Substitutions in a minibinder against a Marinimicrobia glycosyl transferase family 28 C-terminal domain-containing protein

Target sequence: MTAANTFDLDGHNKTLFVFGGSQGSEALNQCVAGMIGHFDTISVLWQTGKHNVEKYKQYESKTVRVLPFIDDMKSAYALSDLVFSRSGALTIAELTACGLPSILVPFPSAAADHQTHNARSLADAGAAEMVPESELDTDIMSGKISTLIHNENALNEMAVKSKRLGKPDAAKVIVNKILEQVRA

Starting binder, 68 residues: MSDFFEVIRILRRFVDEMDDEEHKRYLESLLDEYFGGLLDPDNPDVDFDDLWERFRRFYRRYLRRRRR

Predicted structure:
């Protein structure tokens, strides 16, 4: 069973994975909704979050899968060629552990400037592209995604640099310590 | 045996299910600081013991405020 079959998507296309965190991101969702019609030979795995999934189900097709929640993130990442997401710590840890190229849109909360730092760190290393939320534009983003996802050399370079940043063993140790405390 | 994705999935679920937004944001900030430090190739001096102690103090405070 391939990752594409797990999500009922065409395994022959490059796949864009849209992930705004477990609760989703309406800024990303609105941008993706405007882009879908411009995509050619791109499959989209789209996690919208639980609260707004029904408004985006209209975009489902043979090449677009819309889900409120994804529990099997490992399979989602295995299917993905490019990830369009926020830049929270857990997402960054997953992206770099998998060695995935990404376009990162930091959450603009003044109290959470760490997402901008995370995204900038990946961008400076050549592992990702950072786009401020205020600069999200459907036409610009659809062009940027379409160009990048079909450029195999660029994706491979980004993937290598993303993998190089990953510290999955160190991340696993601290996550396990946290989990031991909260489970006790 | 836990693998990387399984432990991240469990922690993500725990954070999502927290019912105190102040504590949720504080934990997310600690995680961002820790993983941000791991991303910096010129910063080998991530103090895991300090982060762990700050987490332990956070968690005791969170338990005192959590509704049952």
């Amino acid at each position: 069973m391939t990752a594409a079959n797990t999500f009922d998507l065409d395994g022959h296309n490059k796949t864009l994975f849209v992930f705004g965190g477990s609760q989703g991101s309406e800024a990303l969702n609105q941008c993706v909704a405007g882009m879908i019609g411009h995509f050619d030979t791109i499959s989209v795995l789209w996690q919208t979050g639980k609260h707004n999934v029904e408004k985006y189900k209209q975009y489902e097709s043979k090449t677009v899968r819309v889900l409120p929640f994804i529990d099997d993130m490992k399979s989602a990442y295995a299917l993905s060629d490019l990830v369009f997401s926020r830049s929270g710590a857990l997402t960054i840890a997953e992206l770099t552990a998998c060695g995935l190229p990404s376009i990162l849109v930091p959450f603009p909360s003044a109290a959470a400037d760490h997402q901008t730092h995370n995204a900038r760190s990946l961008a400076d290393a050549g592992a990702a592209e950072m786009v401020p939320e205020s600069e999200l534009d459907t036409d610009i983003m659809s062009g940027k995604i379409s160009t990048l996802i079909h450029n195999e050399n660029a994706l491979n370079e980004m993937a290598v640099k993303s993998k190089r940043l990953g510290k999955p063993d160190a991340a696993k140790v601290i996550v396990n310590k946290i989990l031991e405390q909260v489970r006790a | 045996m836990s693998d990387f994705f399984e432990v991240i999935r469990i922690l993500r679920r725990f954070v999502d299910e927290m019912d105190d937004e102040e504590h949720k944001r504080y934990l997310e900030s600690l995680l961002d600081e820790y993983f941000g430090g791991l991303l910096d190739p010129d910063n080998p001096d991530v103090d895991f013991d300090d982060l762990w102690e700050r987490f332990r103090r956070f968690y005791r405070r969170y338990l005192r405020r959590r509704r049952r």

The site combines hydrophobic target residues such as Leu90, Ile174 and Ile178 with charged ones such as Asp71, Glu94 and Lys177. All three binder helices touch it. Nothing here was measured: structures and outcomes alike are computational predictions. Substitutions always refer to the binder, and each variant is built on and compared with the running best, initially the starting design.

Q: Binder Glu33 rests against target His114, and binder Arg56 grazes target Gln181. Which way does affinity move with E33R/R56H?

A: Sharply downward, by prediction. The binder can no longer be placed reliably, so contacts cannot show whether the charge reversal or the histidine is responsible. The starting design stays.

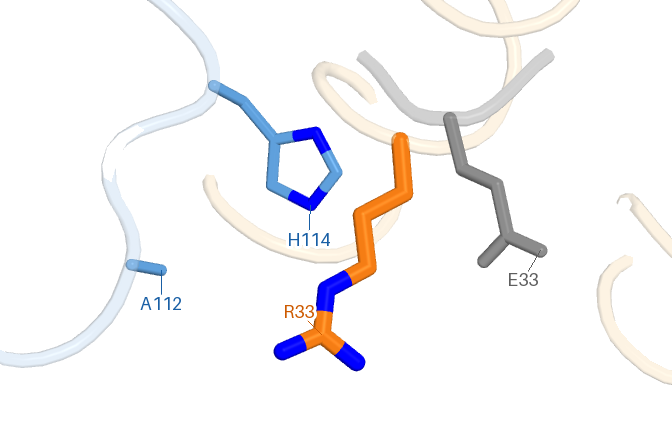
E33R near target Ala112 and His114, with the old side chain gray, the new one orange and target residues blue. The close-ups each come from a single predicted structure, whose polar contacts are dashed; some don't hold up in repeat predictions, and the text doesn't count them.

Q: Binder Ile10 touches target Leu179 and Arg183, while binder Trp52 lies against target Lys177, Ile178 and Gln181. Up, down or flat: how does I10N/W52N affect binding?

A: Up, in the model, making this the running best. Asn10 keeps only target Leu179, and Asn52 skims target Lys177 and Gln181. Binder Phe4 and Val7 gain target Lys172. Smaller side chains may let the helices settle differently, but neither substitution can be credited alone.

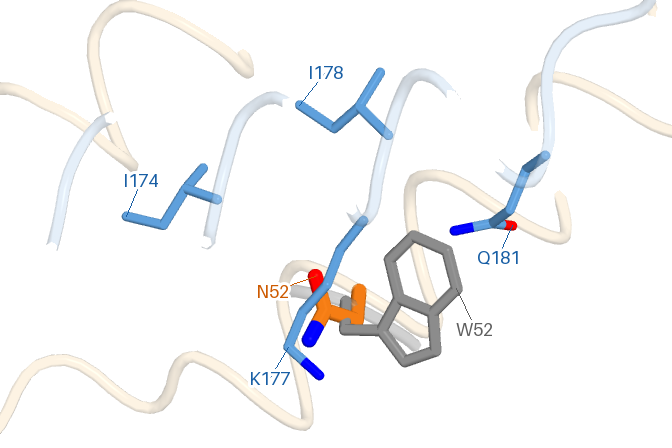
W52N near target Ile174, Lys177, Ile178 and Gln181.

Q: Binder Phe5 sits among target Lys74, Tyr77, Glu94 and Cys98; binder Leu63 has no lasting contact. Would you expect F5R/L63E to destabilise the complex?

A: Yes, severe destabilisation is predicted, with no dependable bound arrangement. Putting a charge in place of a well-packed ring is the likelier cause, though L63E may contribute. Both are dropped.

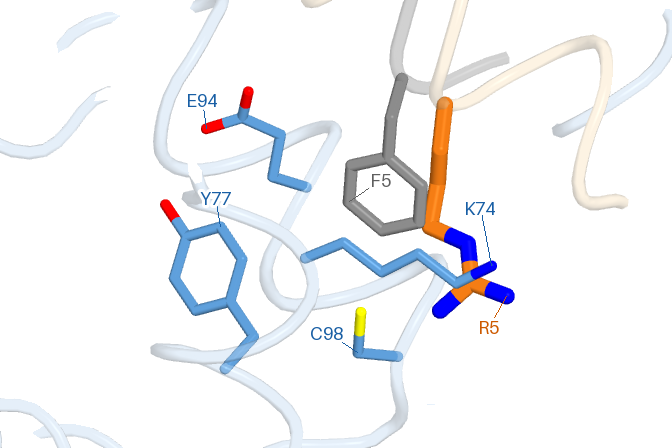
F5R near target Lys74, Tyr77, Eu94 and Cys98.

Q: Binder Phe5 occupies that same pocket, and binder Phe14 touches target Val182. Could you advise whether F5W/F14Y weakens or strengthens the grip?

A: It weakens the predicted grip and is discarded. Both new rings keep the same partners, but binder Phe4 loses target Lys172 and binder Phe55 loses target Val182. Extra bulk at either position may shift the binder.

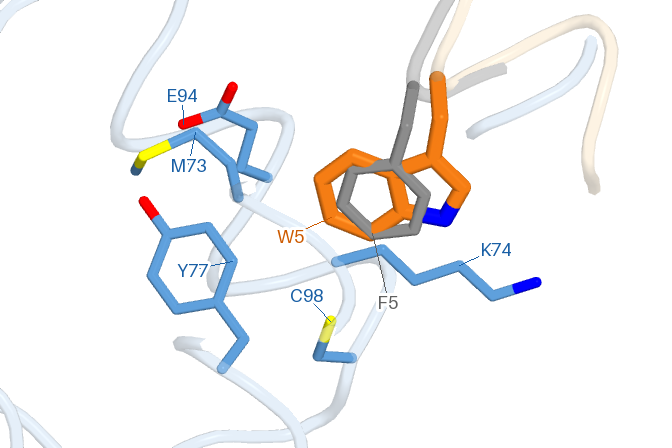
F5W near target Met73, Lys74, Tyr77, Glu94 and Cys98.

Q: Binder Leu39 touches target Ile92 and Leu122, binder Leu51 has no consistent partner, and binder Asn52 skims target Lys177 and Gln181. True or false: L39V/L51F/N52M strengthens binding.

A: True, computed binding improves, and this becomes the running best. Val39 keeps target Ile92, Phe51 reaches target Ile174 and Ile178, and Met52 lies against target Lys177. Binder Asp32 also gains a backbone hydrogen bond with target Asn118. Covering two isoleucines with a ring plausibly helps by burying hydrophobic surface, although the three substitutions are not separated.

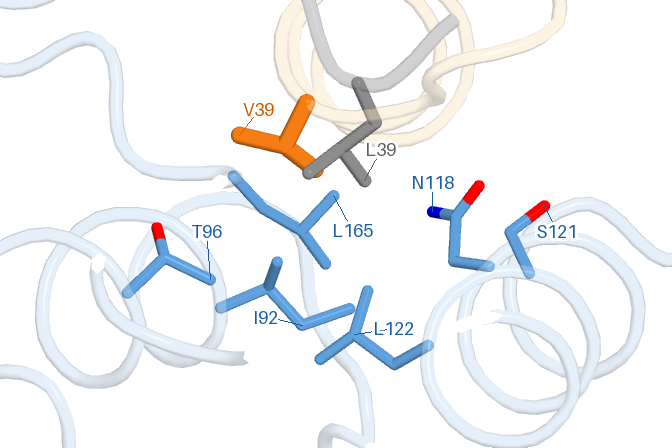
L39V near target Ile92, Leu122 and Leu165.

Q: Binder Ser2 makes a backbone hydrogen bond with target Lys172. Is binding impaired by S2L?

A: No, it is predicted to be preserved. Leu2 makes the same bond, which needs no particular side chain, and binder Asp3 gains a salt bridge to target Lys74 without evident benefit. Ser2 stays.

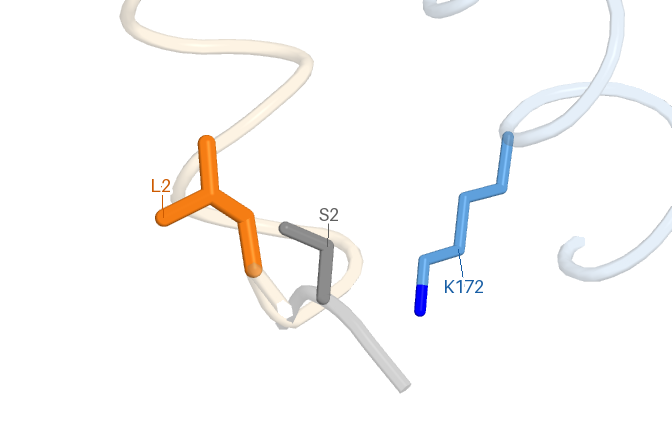
S2L near target Lys172.

Q: Binder Phe48 leans on target Ile174 and Lys177. In which direction does F48E move affinity?

A: Upward, by prediction, giving a new running best. Glu48 keeps both contacts and adds a salt bridge to target Lys177. Glutamate probably suits this spot because its carbon stem can pack while its tip pairs with lysine. Binder Asp3 also forms a salt bridge with target Lys172, as binder Ser2 loses its bond there.

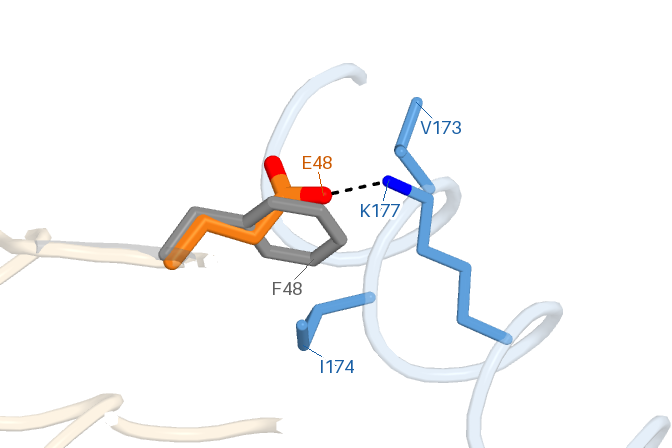
F48E near target Val173, Ile174 and Lys177.

Q: Binder Ser2 now only brushes target Lys74. Up, down or flat: what does S2L do in this setting?

A: Flat, in the model, so Ser2 remains. Leu2 finds no lasting partner, suggesting that this side chain matters little. Binder Asp3 loses its bridge to target Lys172 at no apparent cost.

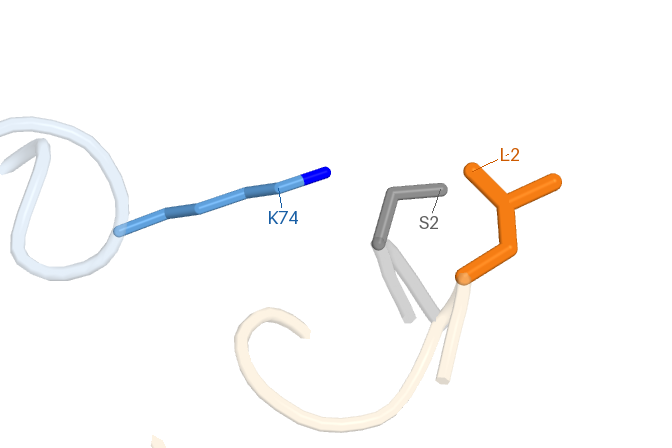
S2L near target Lys74.

Q: Binder Glu21 and Arg25 lack stable contacts, and binder Ser29 grazes target His114. Would you expect E21P/R25E/S29G to destabilise the complex?

A: No, predicted stability is about the same. Pro21 has no steady partner, Glu25 skims target Ser109, Ala110 and Ala111, and Gly29 still grazes target His114. These positions seem peripheral, and the running best stands.

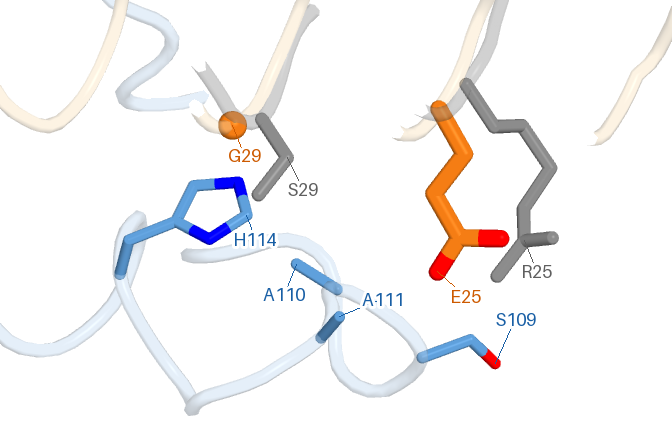
R25E/S29G near target Ser109, Ala110, Ala111 and His114.

Q: Binder Phe4 nestles among target Ala93, Glu94, Ala97 and Pro168. Binder Ser29 grazes target His114, and binder Leu38 meets target Lys167, Ala170 and Ala171. Does F4L/S29N/L38A weaken or strengthen the grip?

A: It greatly weakens the modelled grip and is dropped. Leu4 keeps target Pro168 but trades its other partners for Ala171 and Lys172. Asn29 still grazes target His114, and Ala38 makes only a backbone hydrogen bond with target Lys167. Lost hydrophobic packing at position 4, 38 or both is the likely cost.

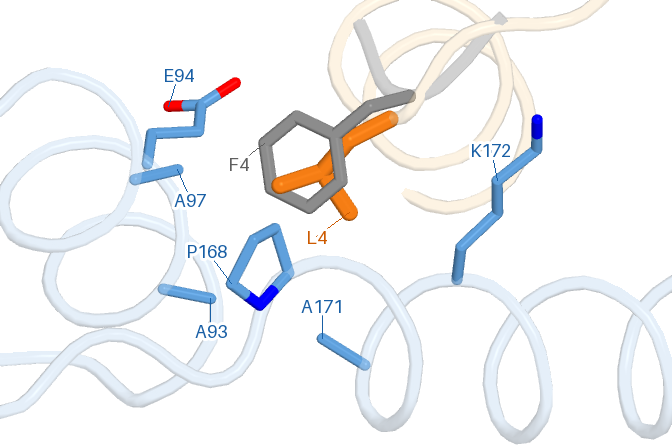
F4L near target Ala93, Glu94, Ala97, Pro168, Ala171 and Lys172.

Q: Binder Asp32 touches target Ala89, hydrogen-bonds to its backbone, and has a backbone bond with target Asn118. True or false: D32G strengthens binding.

A: False; predicted binding is essentially unchanged, and Asp32 stays. Gly32 only skims target Ala89, His114 and Asn118. Binder Val39 gains target Ile92 and Thr96, which may offset the lost bonds.

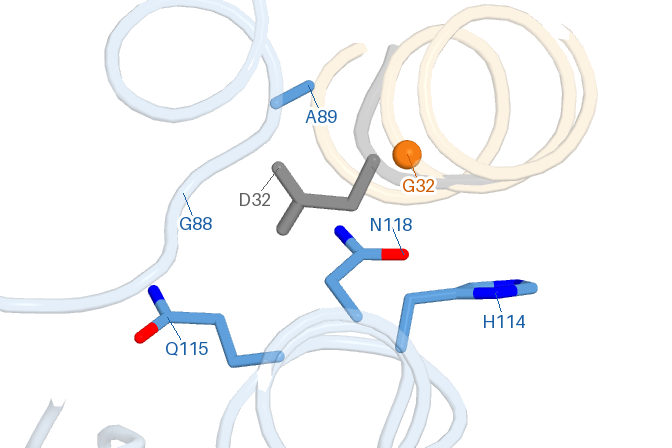
D32G near target Ala89, His114 and Asn118.

Q: Binder Leu31 lightly contacts target Ala89 and Ile178. Is binding impaired by L31W?

A: Yes, heavily, in the prediction, so Leu31 is kept. Trp31 presses against target Leu90, but binder Asp3, Asp32 and Val39 lose contacts with target Lys172, Asn118 and Leu165, respectively. The large ring may wedge the surfaces out of register.

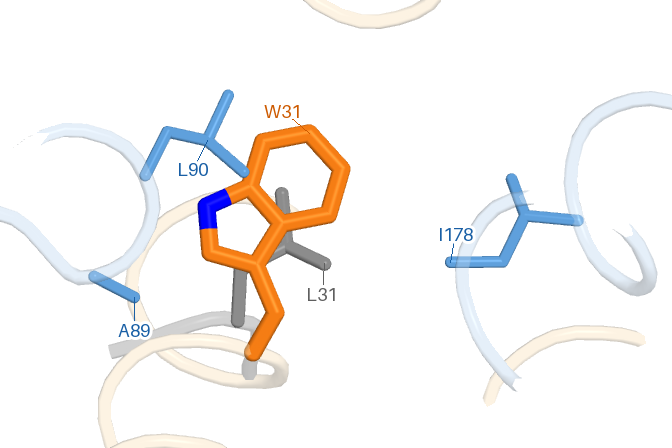
L31W near target Ala89, Leu90 and Ile178.

Q: Binder Ser29 just reaches target His114. Which way does affinity move with S29G alone?

A: Predicted affinity stays put, as does the running best. Gly29 keeps the faint contact, suggesting that the serine hydroxyl contributes little.

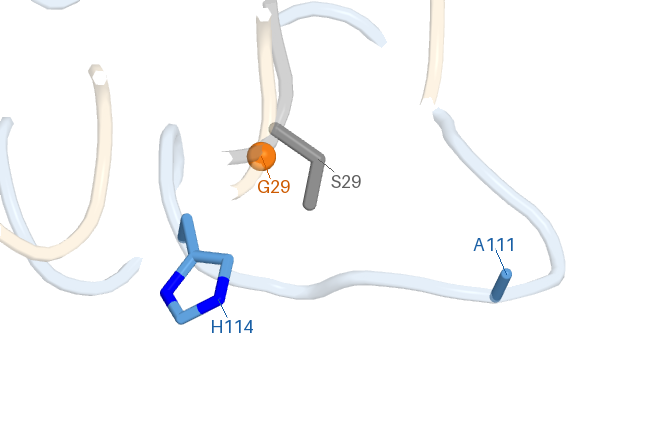
S29G near target Ala111 and His114.

Q: Binder Ile8 touches target Leu90 and Glu94; binder Phe35 sits among target Ala89, Ala171, Ile174 and Val175; binder Pro41 meets target Leu165. Up, down or flat for I8W/F35Y/P41H?

A: Far down, as computed, and the variant is discarded. Trp8 adds target Ala93, Ala171 and Val175 and a hydrogen bond to the Leu90 backbone. Yet Tyr35 retains only target Ala171, and His41 merely brushes target Ala125. Trp8 may crowd position 35, or the tyrosine hydroxyl may fit poorly in a nonpolar patch; no single cause is isolated.

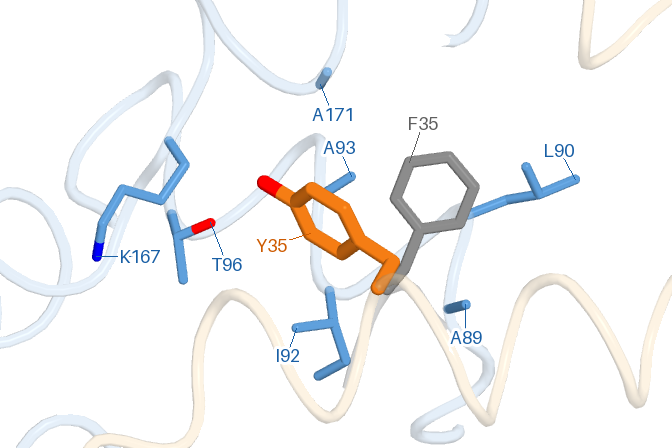
F35Y near target Ala89, Leu90, Ala93 and Ala171.

Q: Binder Ser29 grazes target His114, while binder Asp32 bonds with target Ala89 and Asn118. Could you say whether S29G/D32G weakens or strengthens the grip?

A: Neither; the predicted grip hardly changes, and the pair is not adopted. Gly32 loses both bonds, while Gly29 gains a backbone bond with target His114 and binder Phe35 gains target Leu90. Polar contacts here appear expendable, perhaps because water competes for them.

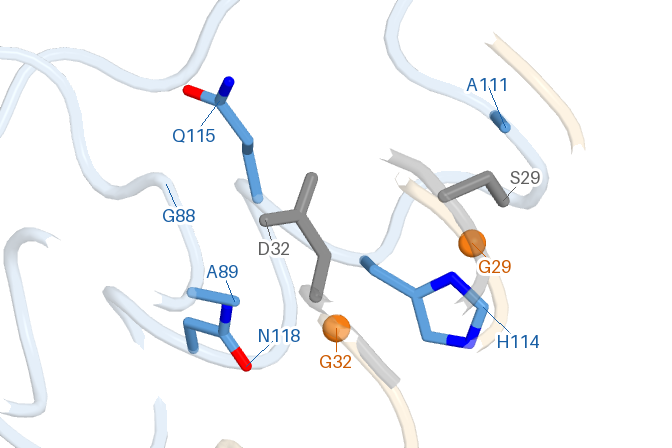
S29G/D32G near target Ala89, Ala111, His114 and Asn118.

Q: Binder Arg25 has no persistent target contact. Is binding impaired by R25E?

A: No, modelled binding is preserved. Glu25 has no persistent contact either, which probably explains why reversing the charge matters so little. Arg25 stays.

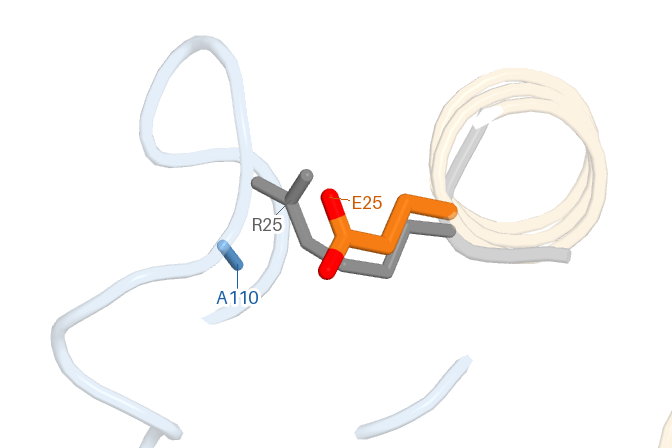
R25E near target Ala110.

The overall best carries I10N/L39V/F48E/L51F/W52M and is predicted to bind far better than the start, with a confidently modelled interface.

Final sequence: MSDFFEVIRNLRRFVDEMDDEEHKRYLESLLDEYFGGLVDPDNPDVDEDDFMERFRRFYRRYLRRRRR

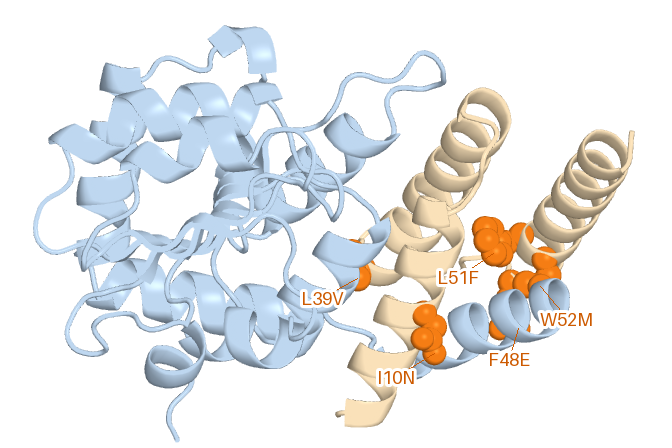
The final complex, with the target pale blue, the binder pale orange and side chains that differ from the start as orange spheres.

The predictions favor a closely fitted hydrophobic centre. Binder Phe4 lies over target Ala93, Ala97 and Pro168, binder Phe5 beside target Tyr77 and Cys98, and binder Ile8 and Leu11 against target Leu90. Binder Phe35 and Leu38 cover target Ala171, while binder Phe51, Met52 and Phe55 line the patch at target Ile174 and Ile178. Support for these choices comes from contacts and combined substitutions.

Around that centre they favor complementary charges, most clearly binder Glu48 beside target Lys177. Binder Arg9 and Arg12, never varied, pair with target Asp71 and Glu94. Binder positions 2, 21, 25, 29 and 32 tolerate the substitutions tried. The predictions disfavor tryptophan at 31, the E33R/R56H pair, and combinations that shrink Phe4 and Leu38, charge or enlarge Phe5, or enlarge Ile8 and Phe35.